The binder covered a stretch of β-sheet on elongation factor 1-beta, with a methionine and two phenylalanines toward one side and an edge strand and an acidic helix toward the other.

The target sequence was: MLFRTAKLLNCLLCSRVAMGEVALKYRLMPESPVIDTVAVAAAVPSTLPVDAQLGAHEAQPFAFGLIALEVLVIGPDRAGLVDEVEDGLASLEGIQSVELLEQSLL

The starting design, a 64-residue minibinder with two helices, was: QNRIIRVVNNMAKILIKRAREIAREKASGEEAEKLLPELLEEALKIIIPIAKKQIEREIKRRNQ

Here is the predicted structure of the unmutated complex.
Amino acid sequence: MLFRTAKLLNCLLCSRVAMGEVALKYRLMPESPVIDTVAVAAAVPSTLPVDAQLGAHEAQPFAFGLIALEVLVIGPDRAGLVDEVEDGLASLEGIQSVELLEQSLL
Amino acid sequence: QNRIIRVVNNMAKILIKRAREIAREKASGEEAEKLLPELLEEALKIIIPIAKKQIEREIKRRNQ
Repeated sequence: MLFRTAKLLNCLLCSRVAMGEVALKYRLMPESPVIDTVAVAAAVPSTLPVDAQLGAHEAQPFAFGLIALEVLVIGPDRAGLVDEVEDGLASLEGIQSVELLEQSLL
Repeated sequence: QNRIIRVVNNMAKILIKRAREIAREKASGEEAEKLLPELLEEALKIIIPIAKKQIEREIKRRNQ
């Protein structure tokens, strides 16, 4: 009885330790070429879930004179993270498209 | 799914808007009417790979 309980607790602790962080790479497309991607990048952290953070960002030429903003978001590997981050990024003023490019375990 | 449709539609909206703006800026009248279809074809060449990648990502996610 006691050994079974301890073994179960050890399995649960292993599950929590194995639960790591994820890196989510997004492409944010401005609604026009004149959108200031520096200003958009500054607004990103306030749109993220409380358990996610902006890790990096970079402006990249895209097409038709548009400049994409690529952002790397770091958060826990949990259900709903991707949807919550995407919804937050979609709320950014001046951003027309939010595309998940890559999802990686850290 | 809903994410795939949302990404494709939003990207298409901005690329079509840009194609129209470019056609108006670089040409007028008859020239704009000839340039716009070419720009829309270029926009489609961008959108199709984006849609394909989103579909492939969704298939991979469901198989895990």

Nothing here was measured; all structures and binding effects were computational predictions.

The binder's first helix ran from target D83 and E86, across M29 and F62, to the loop carrying F64. Its second helix returned past F64 to the target's edge strand at E99, L100 and L101. Each step substituted binder residues in the reference, meaning the best design so far, and only an improvement replaced it.

The first step tried R6→Y/K53→H. R6 had formed a salt bridge with target E86, and K53 had grazed L101. Predicted binding held about steady. Y6 and H53 hydrogen-bonded to the target backbone at V98 and L101, perhaps offsetting the loss of the salt bridge and of binder R57's bond to L101.

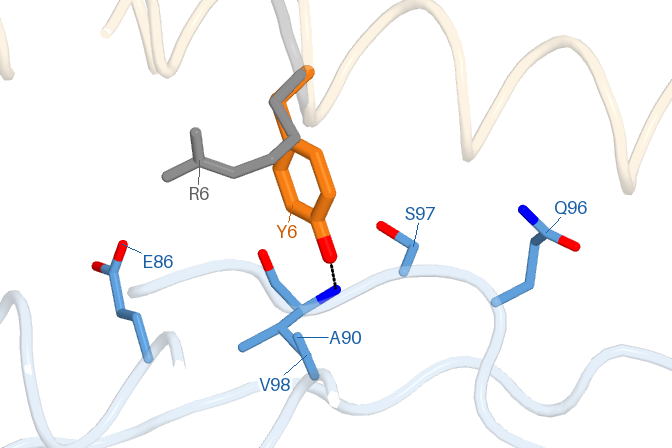
R6→Y near target E86 and V98, with the old side chain gray, the new one orange and target residues blue. Each close-up shows one of several predicted models, with close polar atoms joined by dashes; only those that persist from model to model count as bonds in the text.

R18→K altered an arginine that lay against target P33, F64 and L66 and hydrogen-bonded to the F64 backbone. When it was introduced, predicted binding declined sharply. Lysine still touched F64 and L66 but lost P33 and the hydrogen bond, suggesting that the guanidinium group's reach and shape mattered beyond its charge.

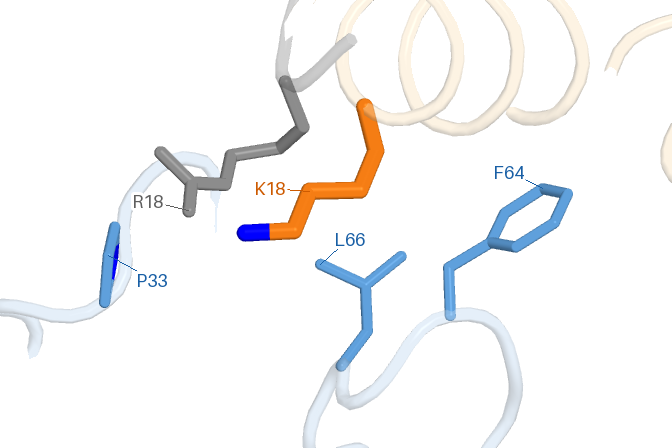
R18→K beside target P33, F64 and L66.

In M11→L/I50→F, M11 had rested on target M29 and F62, while I50 had skimmed R27, F62 and E99. The computed effect was strongly unfavorable. F50 met E99, but L11 scarcely reached the target. Leucine may have been too short, though the substitutions were not tested separately.

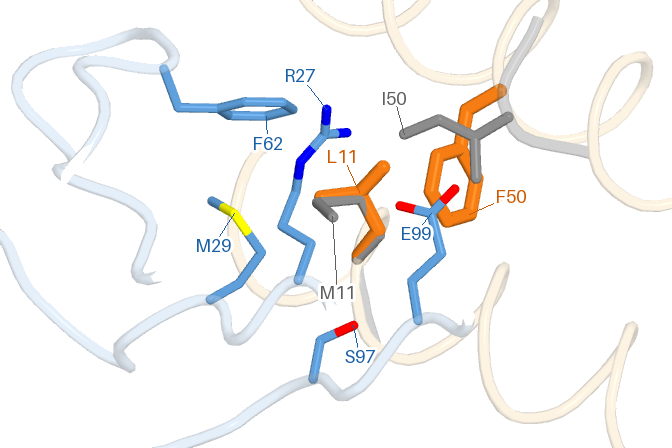
M11→L/I50→F among target R27, M29, F62, S97 and E99.

N10→K replaced an asparagine that touched target S97 and hydrogen-bonded to the Q96 backbone. It rendered the design a weaker binder in the prediction. Lysine kept only the S97 contact, apparently offering nothing in exchange for the bond.

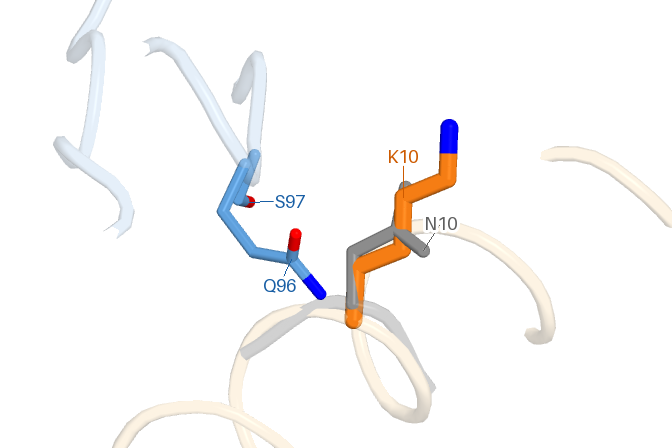
N10→K beside target Q96 and S97.

Next came V7→R/K53→M/R57→W. V7 had contacted target E99, K53 had grazed L101, and R57 had engaged L100 and L101. What followed was a predicted impairment. R7 paired with target E86, M53 met E99, and W57 spread from L101 to Q103, so the contacts did not readily explain the decline.

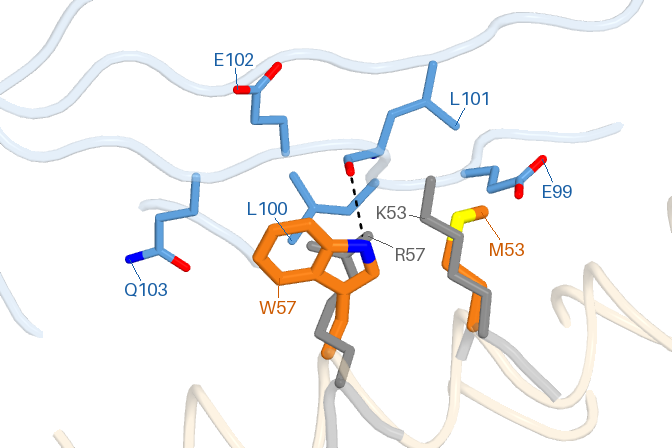
R57→W and K53→M along target E99 through Q103.

R24→E changed a first-helix residue with no lasting target contact. Swapped into the reference, it boosted predicted binding and was carried forward. E24 made no lasting contact either, so any explanation, such as better charge balance within the binder, remained conjecture.

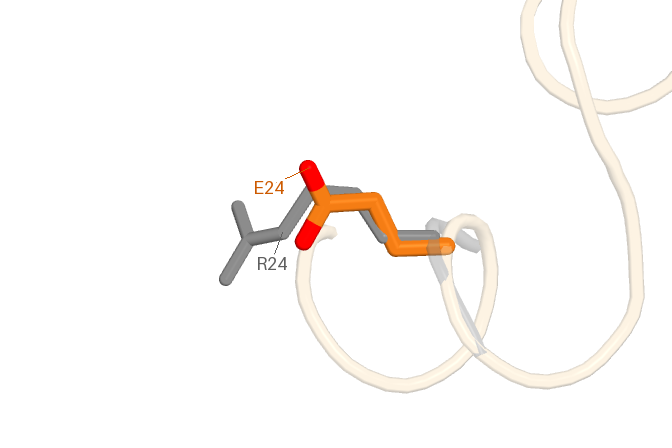
R24→E, with no target residue close enough to draw.

The next step tried V7→E/N10→S/R57→M, at residues that had touched target E99, Q96 and S97, and L100, respectively. Modelled binding dropped. E7 sat near the like-charged target E86, while S10 and M57 gave up hydrogen bonds to the target backbone. Any of these could have contributed.

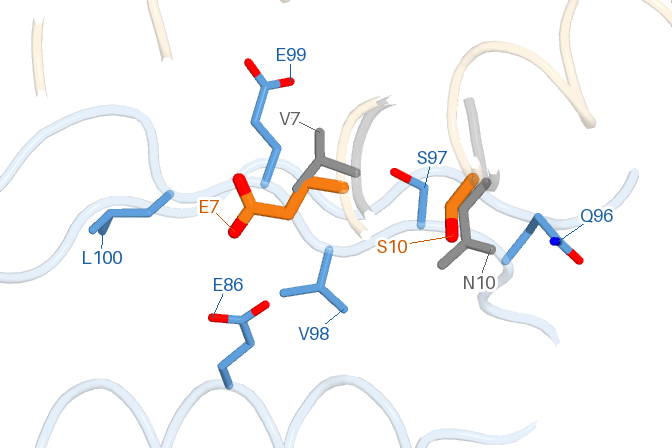
V7→E and N10→S near target E86 and Q96 through L100.

L15→I/I46→D involved residues seated on target F64 and F62, respectively. With the pair introduced, predicted binding declined steeply, and the binder could not be placed reliably. A carboxylate against an aromatic ring was a plausible cause, although β-branching at position 15 might also have hurt.

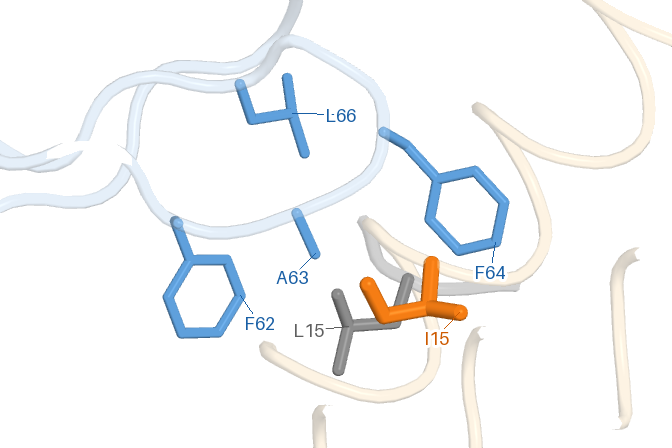
L15→I near target F62, A63, F64 and L66.

M11→Q put a polar side chain of similar length where methionine had met target M29 and F62. The predicted effect was highly unfavorable. Q11 hydrogen-bonded to target S97 instead, which evidently did not repay the lost hydrophobic packing.

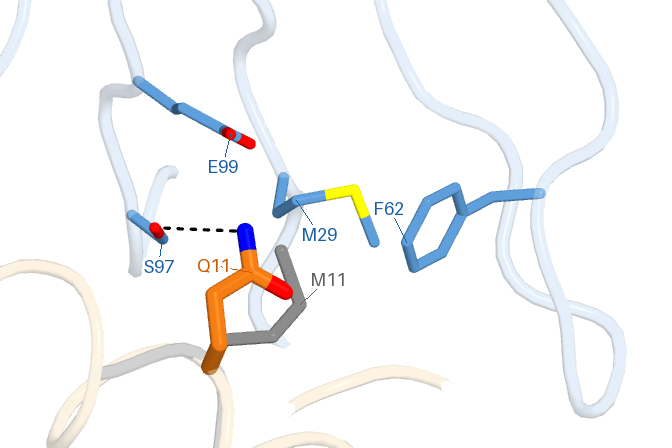
M11→Q among target M29, F62, S97 and E99.

In R3→I/V7→I/R18→W, R3 had formed salt bridges with target D83 and E86, V7 had touched E99, and R18 had held the F64 loop. The combination made predicted binding far weaker, and no trustworthy arrangement of the complex emerged. Removing polar anchors at both ends of the first helix's footprint was a likely reason.

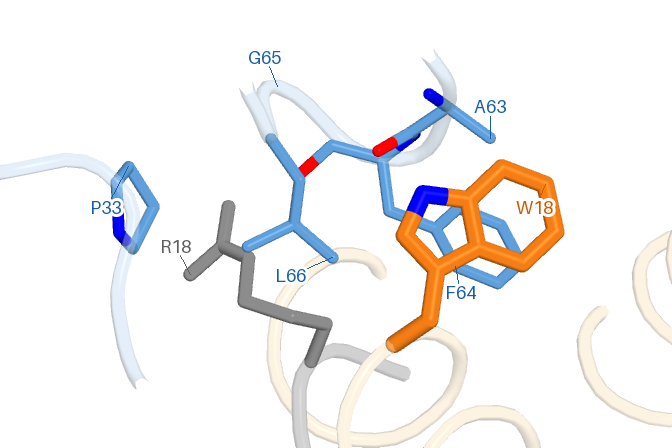
R18→W near target P33, F64 and L66, with the variant laid onto the earlier design's pose.

E42→D shortened a side chain that leaned on target F64. Essentially no net change in computed binding followed, and the reference stood. D42 only brushed the ring, suggesting that this contact contributed little.

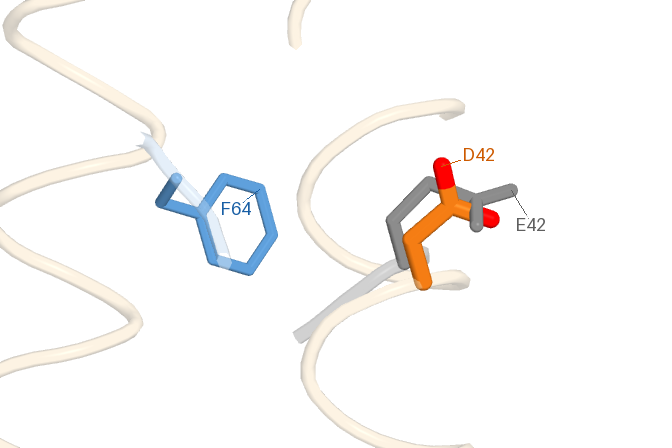
E42→D beside target F64.

L39→N replaced a leucine that, in this reference, lightly touched target F64. Once swapped in, it impaired predicted binding. N39 touched the ring just as lightly, and binder A19 gained a contact there. The interface offered no clear explanation, but asparagine may have supported the helix less well.

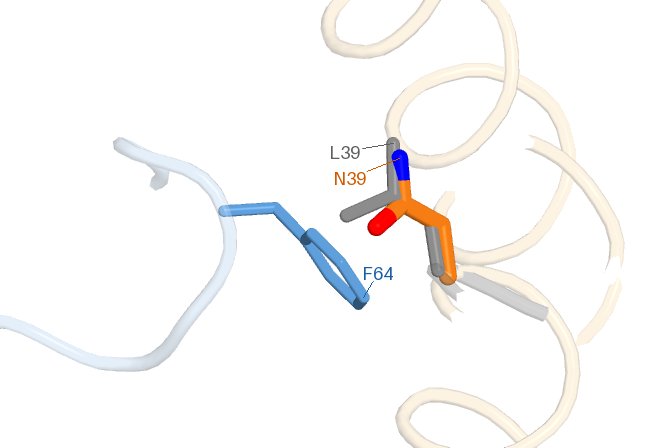
L39→N beside target F64.

Another step tried N10→S/K13→Q/R18→F. N10 had bonded to target Q96, K13 had grazed it, and R18 had gripped the F64 loop. Modelled binding fell heavily, leaving no dependable binding geometry. Phenylalanine could not supply arginine's hydrogen bond, a likely liability, though the other substitutions may have added to it.

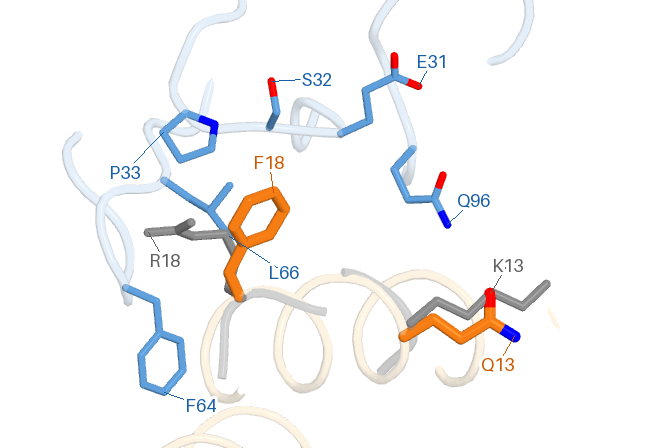
R18→F and K13→Q near target E31, P33, F64, L66 and Q96.

In I14→V/E42→N/R57→L, I14 had nestled among target E31, L66 and Q96, E42 had touched F64, and R57 had bonded to the L100 backbone. When these were introduced, predicted binding improved, and the variant became the reference. V14 kept the same neighbors, N42 hardly reached F64, and L57 lay against L100 and L101. Leucine plausibly suited those nonpolar partners, but its share could not be isolated. The gain came even though binder N10 lost its hydrogen bond and M11 its contact with target F62.

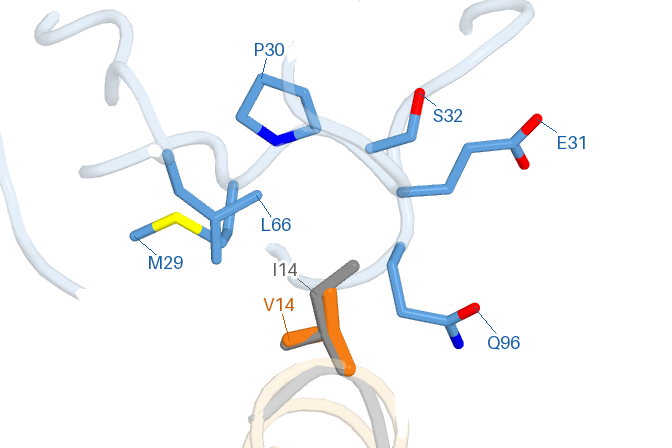
I14→V among target M29, E31, L66 and Q96.

L15→Y enlarged a residue resting on target F64. The computed effect was severely unfavorable. Tyrosine reached target M29, F62, F64 and L66, but binder M11 lost M29, V7 lost E99, and R3 lost D83. The bulky ring probably gained its contacts by displacing the rest of the helix.

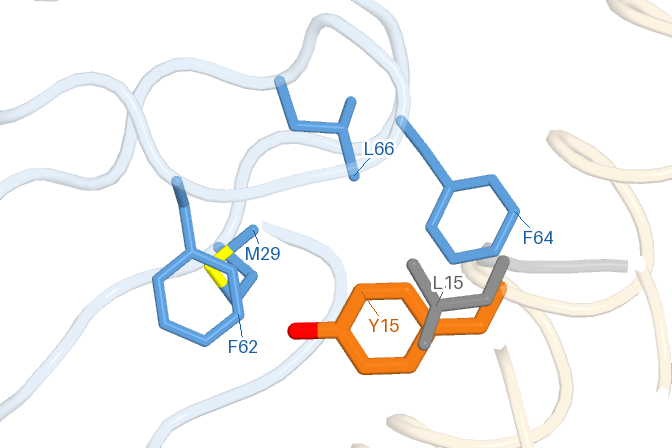
L15→Y among target M29, F62, F64 and L66.

In K17→R/R18→I, K17 had skimmed target E31, while R18 had held P33, F64 and L66. The pair left the binder much weaker in the prediction. R17 hydrogen-bonded to the E31 backbone, but I18 retained only packing against F64, again pointing to the loss of R18.

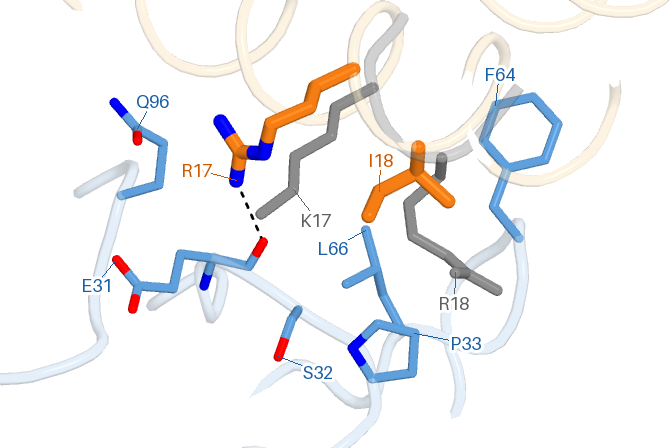
R18→I and K17→R near target E31, P33, F64 and L66.

I50→K placed a charge where isoleucine had contacted target E99. A large predicted impairment followed. K50 formed a salt bridge with E99 and touched F62, but it also approached target R27, and binder M11 lost M29. Repulsion and the cost of partly burying a charge may have outweighed the new ion pair.

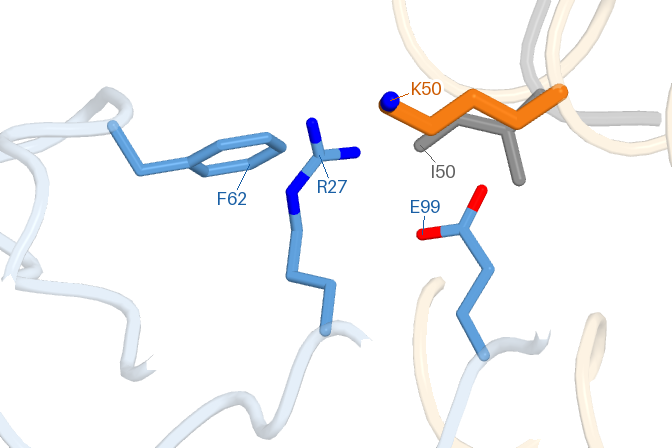
I50→K near target R27, F62 and E99.

In P49→K/L57→V, P49 had made no persistent target contact, and L57 had lain on L100 and L101. Swapped into the reference, the pair strengthened predicted binding and was kept. K49 likewise had no persistent partner, and V57 retained both leucines. Binder M11 gained target F62 and S97, and Q54 bonded to E99, though I50 lost its contact there. Removing a proline may have regularized the second helix, but valine could also have contributed.

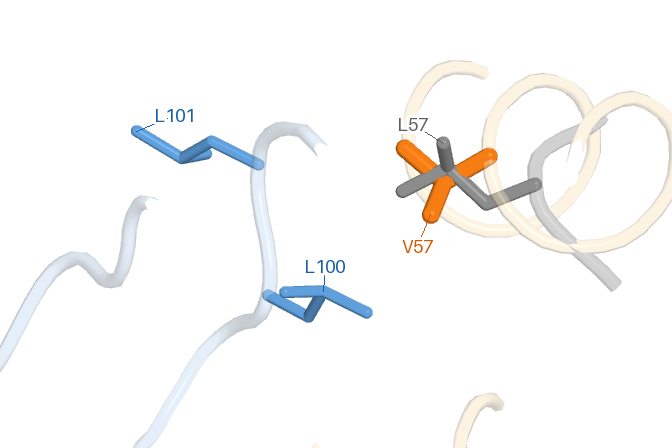
L57→V beside target L100 and L101.

V7→K/A43→E was tried at residues that had sat against target E99 and F64, respectively. Predicted binding dropped sharply, and the binder's placement became uncertain. Glutamate may have been too large and too charged for alanine's place beside the ring, although lysine could have shared the blame.

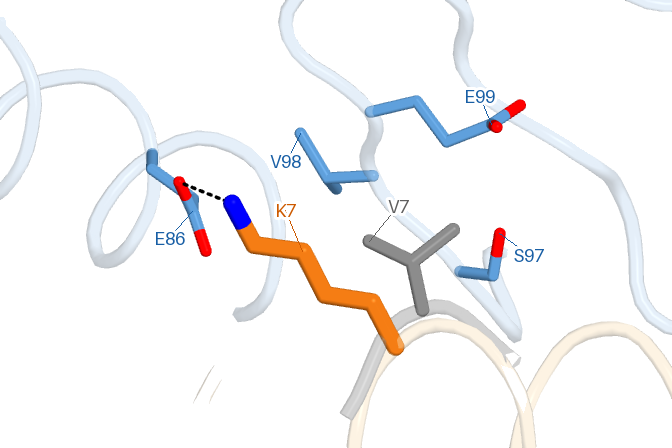
V7→K near target E86, S97, V98 and E99.

The best design overall carried I14→V/R24→E/E42→N/P49→K/R57→V and was predicted to bind far better than the start, with a confidently modelled interface. Its sequence was: QNRIIRVVNNMAKVLIKRAREIAEEKASGEEAEKLLPELLENALKIIIKIAKKQIEVEIKRRNQ

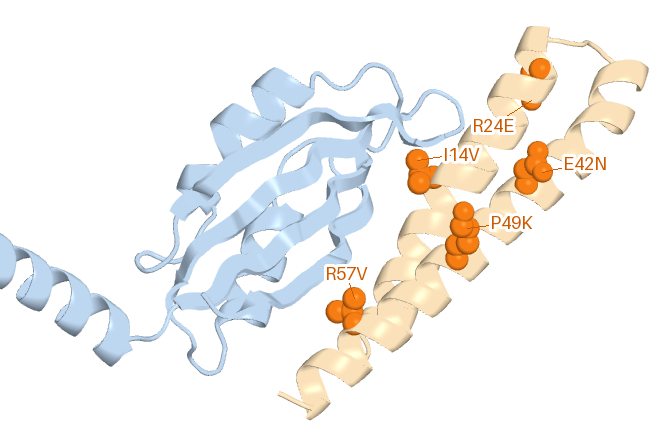
The final complex, with the target pale blue, the binder pale orange and side chains differing from the start as orange spheres.

The predictions favored a snug, largely nonpolar cover over target M29, F62 and F64, built from binder M11, L15, I22, L39, A43 and I46. They also favored arginine at position 18, bonded to the F64 backbone; every variant lacking it fared far worse. Along the target's edge strand, the preferred design placed N10 against Q96 and S97, hydrogen bonds from K53 and Q54, and a modest aliphatic residue at 57, while R3 and R6 paired with the acidic helix. The substitutions to avoid were a polar residue at 11 or 39, a bulky ring at 15, lysine at 10 or 50 and, less certainly, acids at 43 or 46. Extra contacts alone did not ensure better predicted binding, and the favored variants left the central residues in place while making conservative or peripheral changes around them.